# Side-chain preferences of a nanobody against a Fusobacterium metallohydrolase

The target was a Fusobacterium metallohydrolase of the D-Ala-D-Ala carboxypeptidase family, and the sequence used may represent one domain of it.

Target sequence: MKKSYFTVEEISRSEMANKSNIKNIPNRLELHNIETITIPQMNIIREFLGVPIIVNSGYRCKELNRKVGGVYNSKHLEGLAVDGIPKGLNLRECWNKLRDSKYASLLDQCILYEKRGFIHFGFTVGIPRQQFFEK

The site comprised helical residues between Arg28 and Ile44 and between Asp100 and Leu106, together with loops near the N-terminus and around Ile127. The binder was a nanobody (VHH), and both chains were numbered sequentially, without an antibody numbering scheme. All structures and binding effects described here were predicted by computation, and none was measured.

Starting nanobody: QVQLQESGGGLEQPGGSLRLSCATSGVTSDVVYVGWYRQAPGKQRELVATFIFEEYEGYADFVEGRFTISRDNAKNTVYLQMNGLRPEDTAVYYCHALIFLPYRKKAVHYWGQGTQVTVSS

Computed backbone of the complex, before any changes:
């Protein structure tokens, strides 16, 4: 895909980091993951869903991850996760549509946080597990 | 029956070039990934380069612009052009495909038998 719906800046943006004076800057390997795995695959998913996806949380450095209560082995630490909010479609319907499509094969984990109002898109440099579940 | 056959490996000097080929056959469904992994002795198999839904190209960090993945759909062949070879590129290189099977609603991994690349020190 030549068109990109996401940028590294967007994936790395965090109001919490700014408020806490945390520099949320991906290192070379994390940046590589964002640019070559996460963004391309999010572009494919965004094109398939046909609606904008607002990035609620993307890359998190270790300090930021601790601040927001993230788990120690979070894919956000590697630049391999996006918590996103599809705009224009019901959240559960988006998650179901993705799960039931061939594009589910891109996801390592795809978690529906229905009450919290977002979908966690988790990727891997390895072999995707295609785990779809709710929390 | 999906089959992947690699060729083009060999011995090369540092700074040299090789072109690997992967002939694919039996592919009748959507290809999620198709590309190359490598495994050096005593190490885990690692991604080198892949096509993602035949739209994007992903490269491992260590490639550093030296390798290029490409394809010829008329020949059902995927290539890895390897330039600026280094001794640490010495490994068995495997063709890999992740193919979505609509009947199973699941993607399945396929591997070739591998081709040896050796870069002298």
């Amino acid at each position: 895909m030549k068109k990109s719906y996401f940028t590294v800046e967007e994936i790395s943006r965090s109001e919490m980091a700014n408020k806490s004076n945390i520099k949320n800057i991906p290192n070379r390997l994390e940046l590589h993951n964002i640019e070559t795995i996460t963004i391309p695959q999010m572009n494919i998913i965004r094109e398939f869903l046909g609606v904008p996806i607002i990035v609620n949380s993307g890359y998190r450095c270790k300090e930021l991850n601790r601040k927001v209560g993230g788990v120690y082995n979070s894919k956000h630490l590697e630049g391999l996760a996006v918590d996103g909010i599809p705009k224009g479609l019901n959240l559960r319907e988006c998650w179901n549509k993705l799960r039931d499509s061939k594009y589910a094969s891109l996801l390592d984990q795809c978690i529906l946080y229905e009450k919290r109002g977002f979908i966690h898109f988790g990727f891997t440099v390895g072999i995707p597990r295609q785990q779809f579940f709710e929390k | 029956q999906v089959q992947l056959q690699e060729s083009g490996g060999g011995l090369e000097q540092p700074g040299g070039s090789l072109r690997l080929s992967c002939a694919t056959s039996g592919v009748t469904s959507d290809v999620v990934y198709v590309g190359w992994y490598r495994q050096a002795p005593g190490k885990q198999r690692e991604l080198v380069a892949t096509f993602i839904f035949e739209e994007y190209e992903g490269y491992a960090d260590f490639v550093e612009g030296r390798f290029t993945i490409s394809r010829d759909n008329a020949k059902n062949t995927v290539y890895l052009q390897m330039n600026g070879l280094r001794p640490e590129d010495t490994a068995v290189y495997y063709c890999h495909a992740l193919i979505f099977l609509p009947y199973r609603k699941k993607a399945v991994h396929y591997w070739g038998q591998g081709t040896q690349v050796t870069v002298s020190s």

Each variant was compared with its parent, the best design up to that point.

## The CDRs against the helices and the Ile127 loop

The first mutation, V32I, enlarged a CDR1 valine that lay against target Ser105. The modelled interface deteriorated, and the parent was kept. Isoleucine still touched Ser105 but found no new partner, so its extra carbon may have been awkward to accommodate.

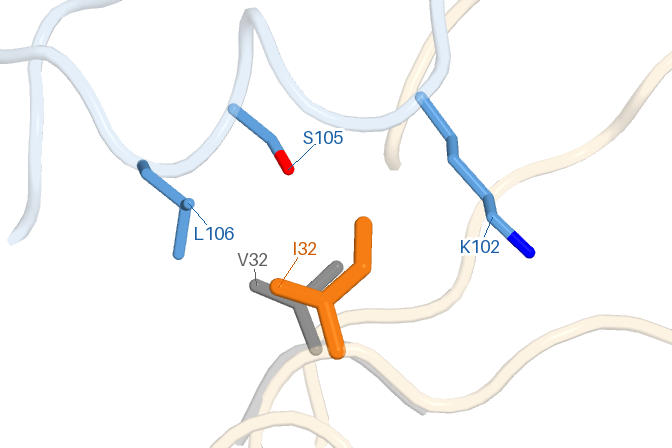
V32I is shown near target Lys102, Ser105 and Leu106, with the old side chain in gray, the new one in orange and target residues in blue. These views use one predicted model apiece and draw its polar contacts as dashes; some don't hold up in repeat predictions, and the text doesn't count them.

In CDR2, F53I replaced a ring that nestled among target Ile44, Lys102, Tyr103 and Leu106. The predicted loss was large, and the variant was discarded. It could not be placed reliably on the target. Although hydrophobic, isoleucine is shorter and branches near the backbone, so it probably could not span this patch between the helices.

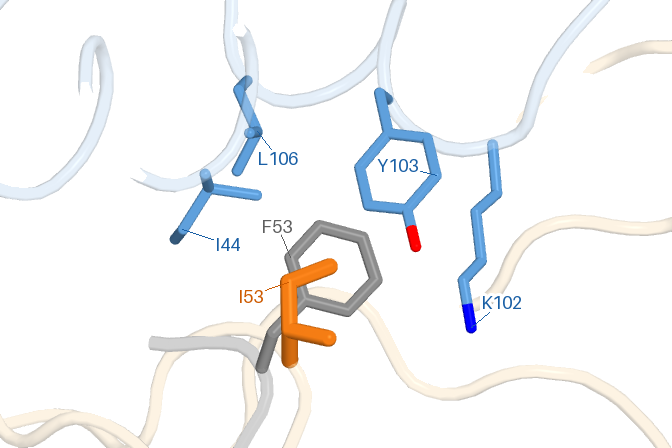
F53I is shown with target Ile44, Lys102, Tyr103 and Leu106.

Y56F removed the hydroxyl from a CDR2 tyrosine resting on target Pro40 and Ile44. This was expected to hurt binding and was not retained. Phe56 kept Ile44 but lost Pro40, and binder Ile52 parted from target Gln41. Binder Tyr37 gained a hydrogen bond to the backbone of target Gly126 and a contact with Ile127, which suggested a shift in seating at the expense of CDR2.

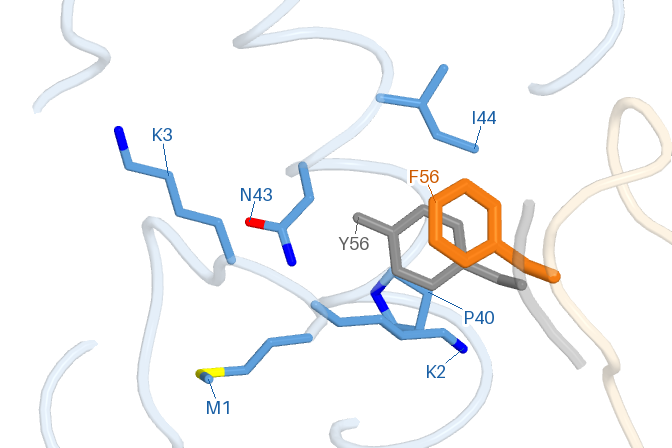
Y56F is shown with target Pro40, Asn43, Ile44 and the N-terminal residues.

H109W put tryptophan in place of a CDR3 histidine that touched target Ile127. It was predicted to impair binding severely, so the parent stood. No dependable binding pose emerged, perhaps because the indole was too bulky for the space beside the target loop.

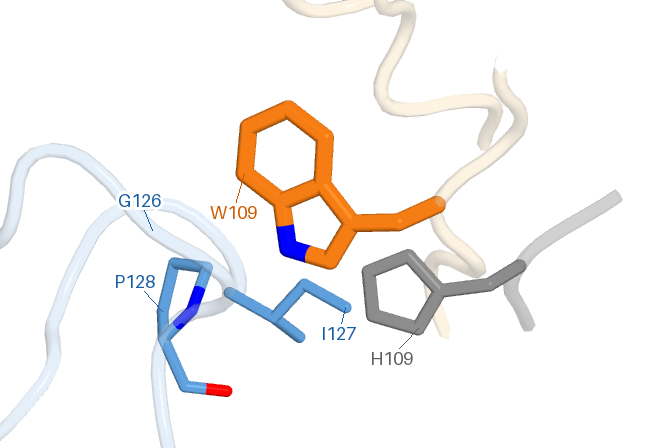
H109W is shown beside target Gly126, Ile127 and Pro128.

Y59I altered a CDR2 residue linked to target His32 by a backbone hydrogen bond. The result was a predicted loss, and tyrosine stayed. The bond survived, as a main-chain interaction often can, so the contacts did not explain the difference.

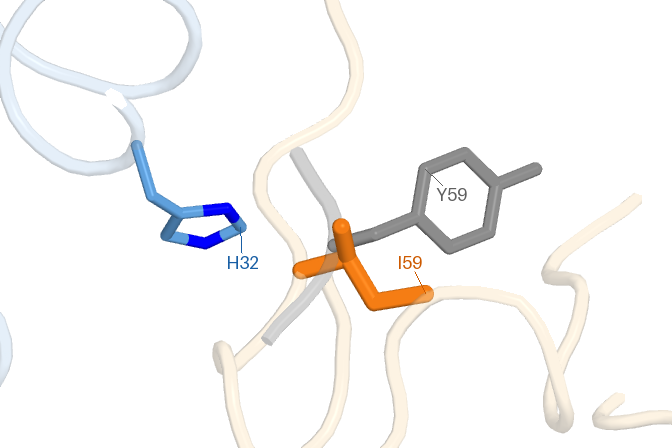
Y59I is shown with target His32.

F53M offered a flexible thioether in place of the ring lying on target Ile44, Lys102, Tyr103 and Leu106. Predicted binding was essentially unchanged, and Phe53 was kept. Methionine reached the same residues, while binder Tyr37 picked up target Ile127. Set beside F53I, this suggested that hydrophobic reach and shape mattered more here than aromaticity.

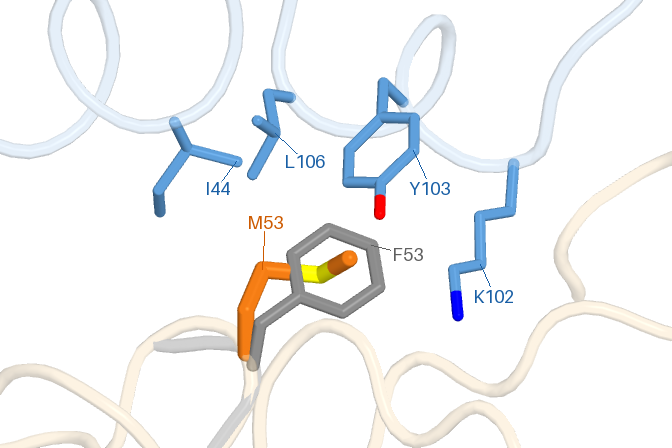
F53M is shown among target Ile44, Lys102, Tyr103 and Leu106.

F53K/Y56G changed both the phenylalanine on that patch and the tyrosine on target Pro40 and Ile44. The modelled interface deteriorated sharply, and neither mutation was adopted. The nanobody's position became uncertain. Lysine may have brought a charge into nonpolar surroundings, and glycine left no side chain for packing, but their effects could not be separated.

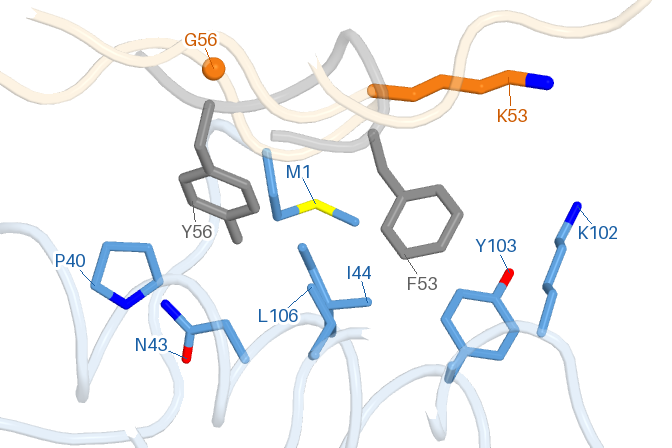
F53K/Y56G is overlaid on the parent's pose, with target Pro40, Ile44, Lys102, Tyr103 and Leu106.

## The surface around Gln41, Ile44 and Leu106

Y33F took the hydroxyl from a CDR1 tyrosine that hydrogen-bonded to target Gln41 and lay against Leu106 and Pro128. The mutation was predicted to improve binding, and this variant became the parent. Phe33 gave up the hydrogen bond but preserved the nonpolar contacts. A hydroxyl must shed water to enter an interface, and its bond to Gln41 may not have repaid that cost.

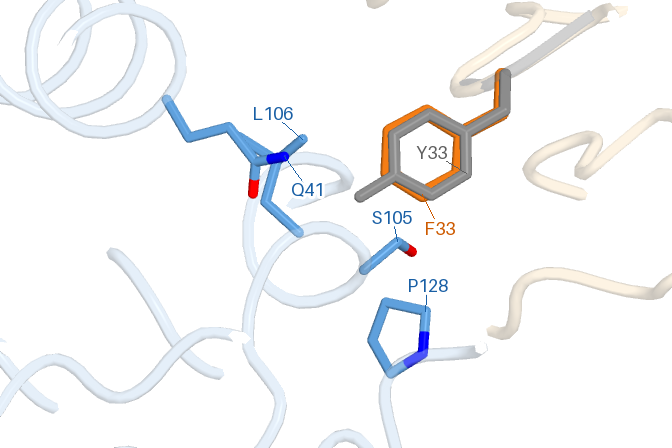
Y33F is shown with target Gln41, Ser105, Leu106 and Pro128.

Y56F was then made in the Phe33 parent, where Tyr56 touched target Lys2 as well as Pro40 and Ile44. A predicted loss followed, and tyrosine was retained. Phe56 held Lys2 and Ile44 but again lost Pro40, while binder Ile52 again left target Gln41. This recurrence suggested that the hydroxyl helped to seat CDR2, although no hydrogen bond was identified for it.

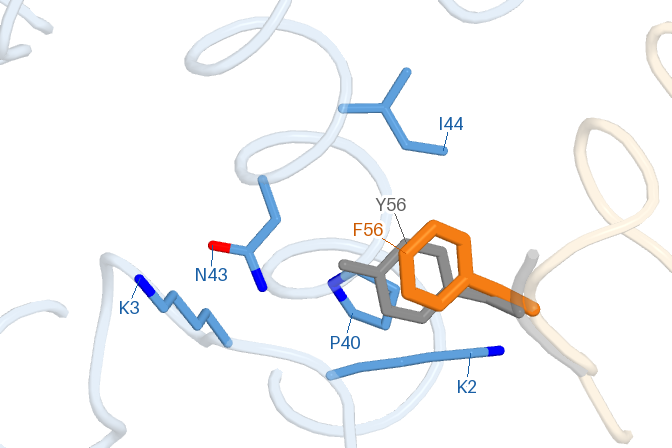
Y56F is shown with target Lys2, Lys3, Pro40, Asn43 and Ile44.

F53W/A107P enlarged the ring facing target Ile44, Lys102, Tyr103 and Leu106, and replaced a CDR3 alanine that only grazed target Ser105. The pair was expected to hurt binding greatly and was dropped. No well-defined complex was obtained. Tryptophan may have overfilled the patch, proline may have distorted CDR3, or both.

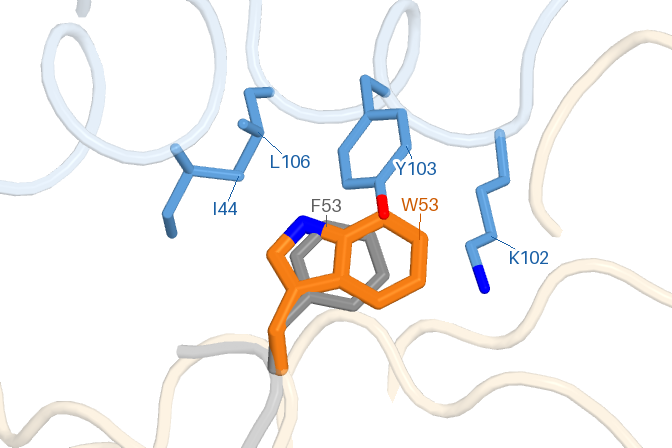
F53W is overlaid on the parent's pose, with target Ile44, Lys102, Tyr103 and Leu106.

F33V shortened the CDR1 side chain that met target Leu106 and Pro128. It produced a large predicted loss, leaving Phe33 in place. Valine made no consistent contact with the target. The hydroxyl at this position had been dispensable, but the ring's reach apparently was not.

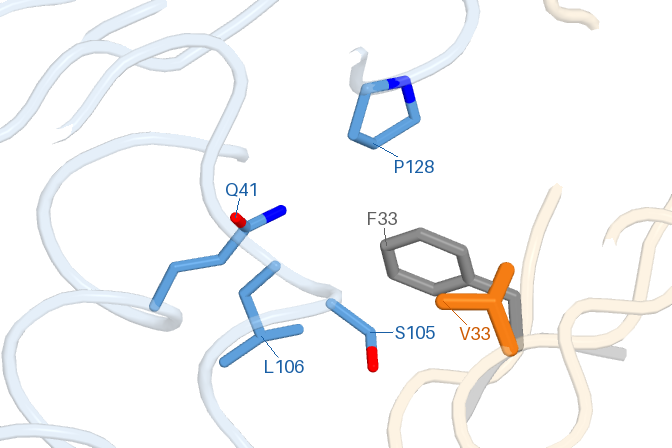
F33V is shown with target Gln41, Ser105, Leu106 and Pro128.

V32Y/Y56V enlarged the valine beside target Ser105 and shrank the tyrosine on target Lys2, Pro40 and Ile44. The combination was predicted to impair binding markedly and was set aside. Its orientation on the target was unresolved. Crowding at position 32 and lost packing at 56 were both consistent with the earlier single mutations, though neither could be singled out.

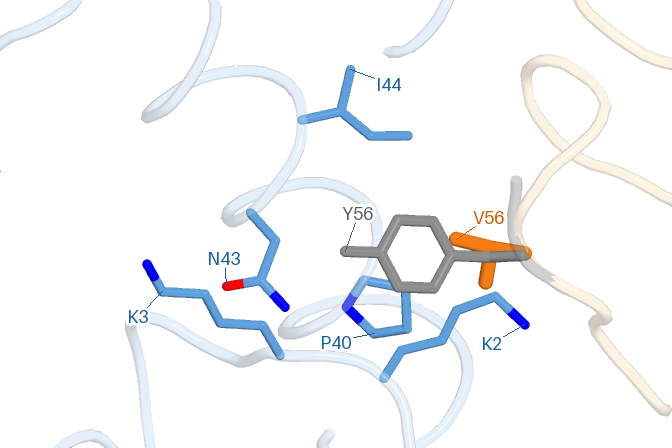
Y56V is overlaid on the parent's pose, with target Lys2, Lys3, Pro40, Asn43 and Ile44.

## CDR3 and the far end of CDR2

H109N exchanged the imidazole against target Ile127 for a smaller amide. The modelled interface improved greatly, and the variant became the parent, carrying Phe33 with it. Asn109 still touched Ile127, and binder His96 now did so too. Together with H109W, this suggested that a compact residue let the target loop settle closer to the nanobody.

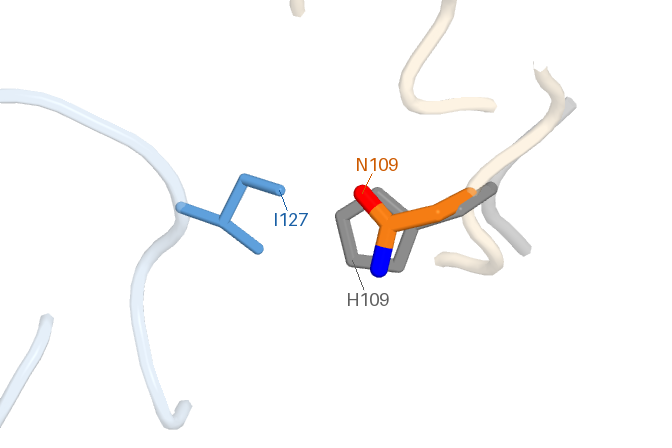
H109N is shown beside target Ile127.

Y59F/F100M changed the tyrosine with the backbone hydrogen bond to target His32, along with a CDR3 phenylalanine lying on target Ser101 and Lys102. The predicted loss was substantial, and the parent was kept. Phe59 maintained the bond, whereas Met100 held Lys102 but lost Ser101. A flat ring may have covered this surface better, but Y59I had also fared worse with its bond intact, so either mutation could have been responsible.

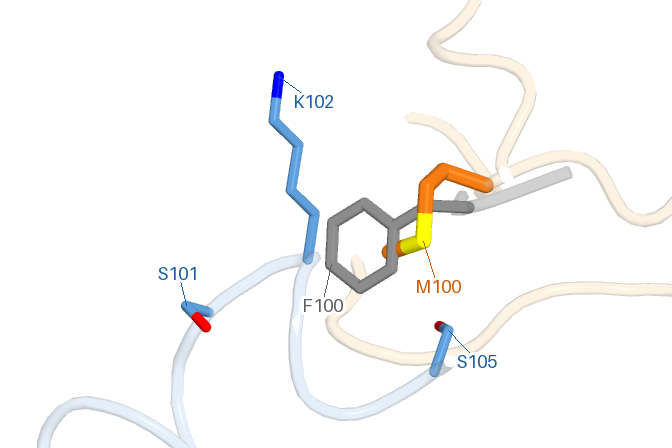
F100M is shown with target Ser101, Lys102 and Ser105.

G58L/F100Y added a side chain to a CDR2 glycine that scarcely reached target Thr36, and a hydroxyl to the ring on target Ser101 and Lys102. The pair was expected to help binding and was carried forward. Leu58 lay against target Thr36 and Ile37, Tyr100 kept the ring's contacts, and binder Glu55 gained a backbone hydrogen bond to target Lys2. Added hydrophobic packing by leucine was a plausible cause, but neither mutation was tested alone.

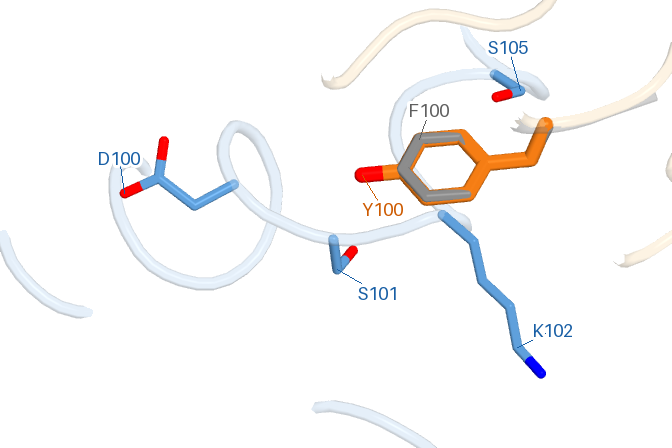
F100Y is shown with target Asp100, Ser101, Lys102 and Ser105.

## The interface as a whole

The best design overall was Y33F/G58L/F100Y/H109N, a large predicted gain over the starting nanobody, with a confidently modelled interface.

Final nanobody: QVQLQESGGGLEQPGGSLRLSCATSGVTSDVVFVGWYRQAPGKQRELVATFIFEEYELYADFVEGRFTISRDNAKNTVYLQMNGLRPEDTAVYYCHALIYLPYRKKAVNYWGQGTQVTVSS

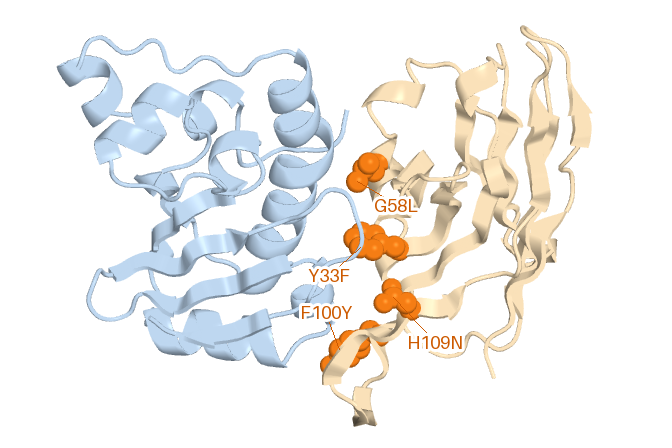
The final complex is shown with the target in pale blue, the binder in pale orange and side chains that differ from the start as orange spheres.

The predictions favored a hydrophobic center with enough reach to meet the target's helices. On the binder, this meant phenylalanine at 33 against target Leu106 and Pro128, phenylalanine or methionine at 53 between target Ile44 and Tyr103, and tyrosine at 56 over target Pro40. They also favored a compact asparagine at 109, which gathered around target Ile127 with binder Tyr37, His96 and Trp111. Binder Leu58 and Tyr100 were favored as a pair, and Val32 and Tyr59 over the replacements tried. Salt bridges from binder Asp30 to target Lys102 and from binder Asp61 to target Arg28 appeared in both the starting and final models, but their importance was not tested.

The changes to avoid, according to the predictions, were β-branched replacements for the rings at binder positions 33, 53 and 59, extra bulk at 32 or 109, and removal of the Tyr56 hydroxyl. Lysine or tryptophan at 53 and proline at 107 were disfavored only within double mutants. Overall, the modelled interface favored side chains matched in length and shape to each patch, and the value of a hydroxyl depended on where it sat.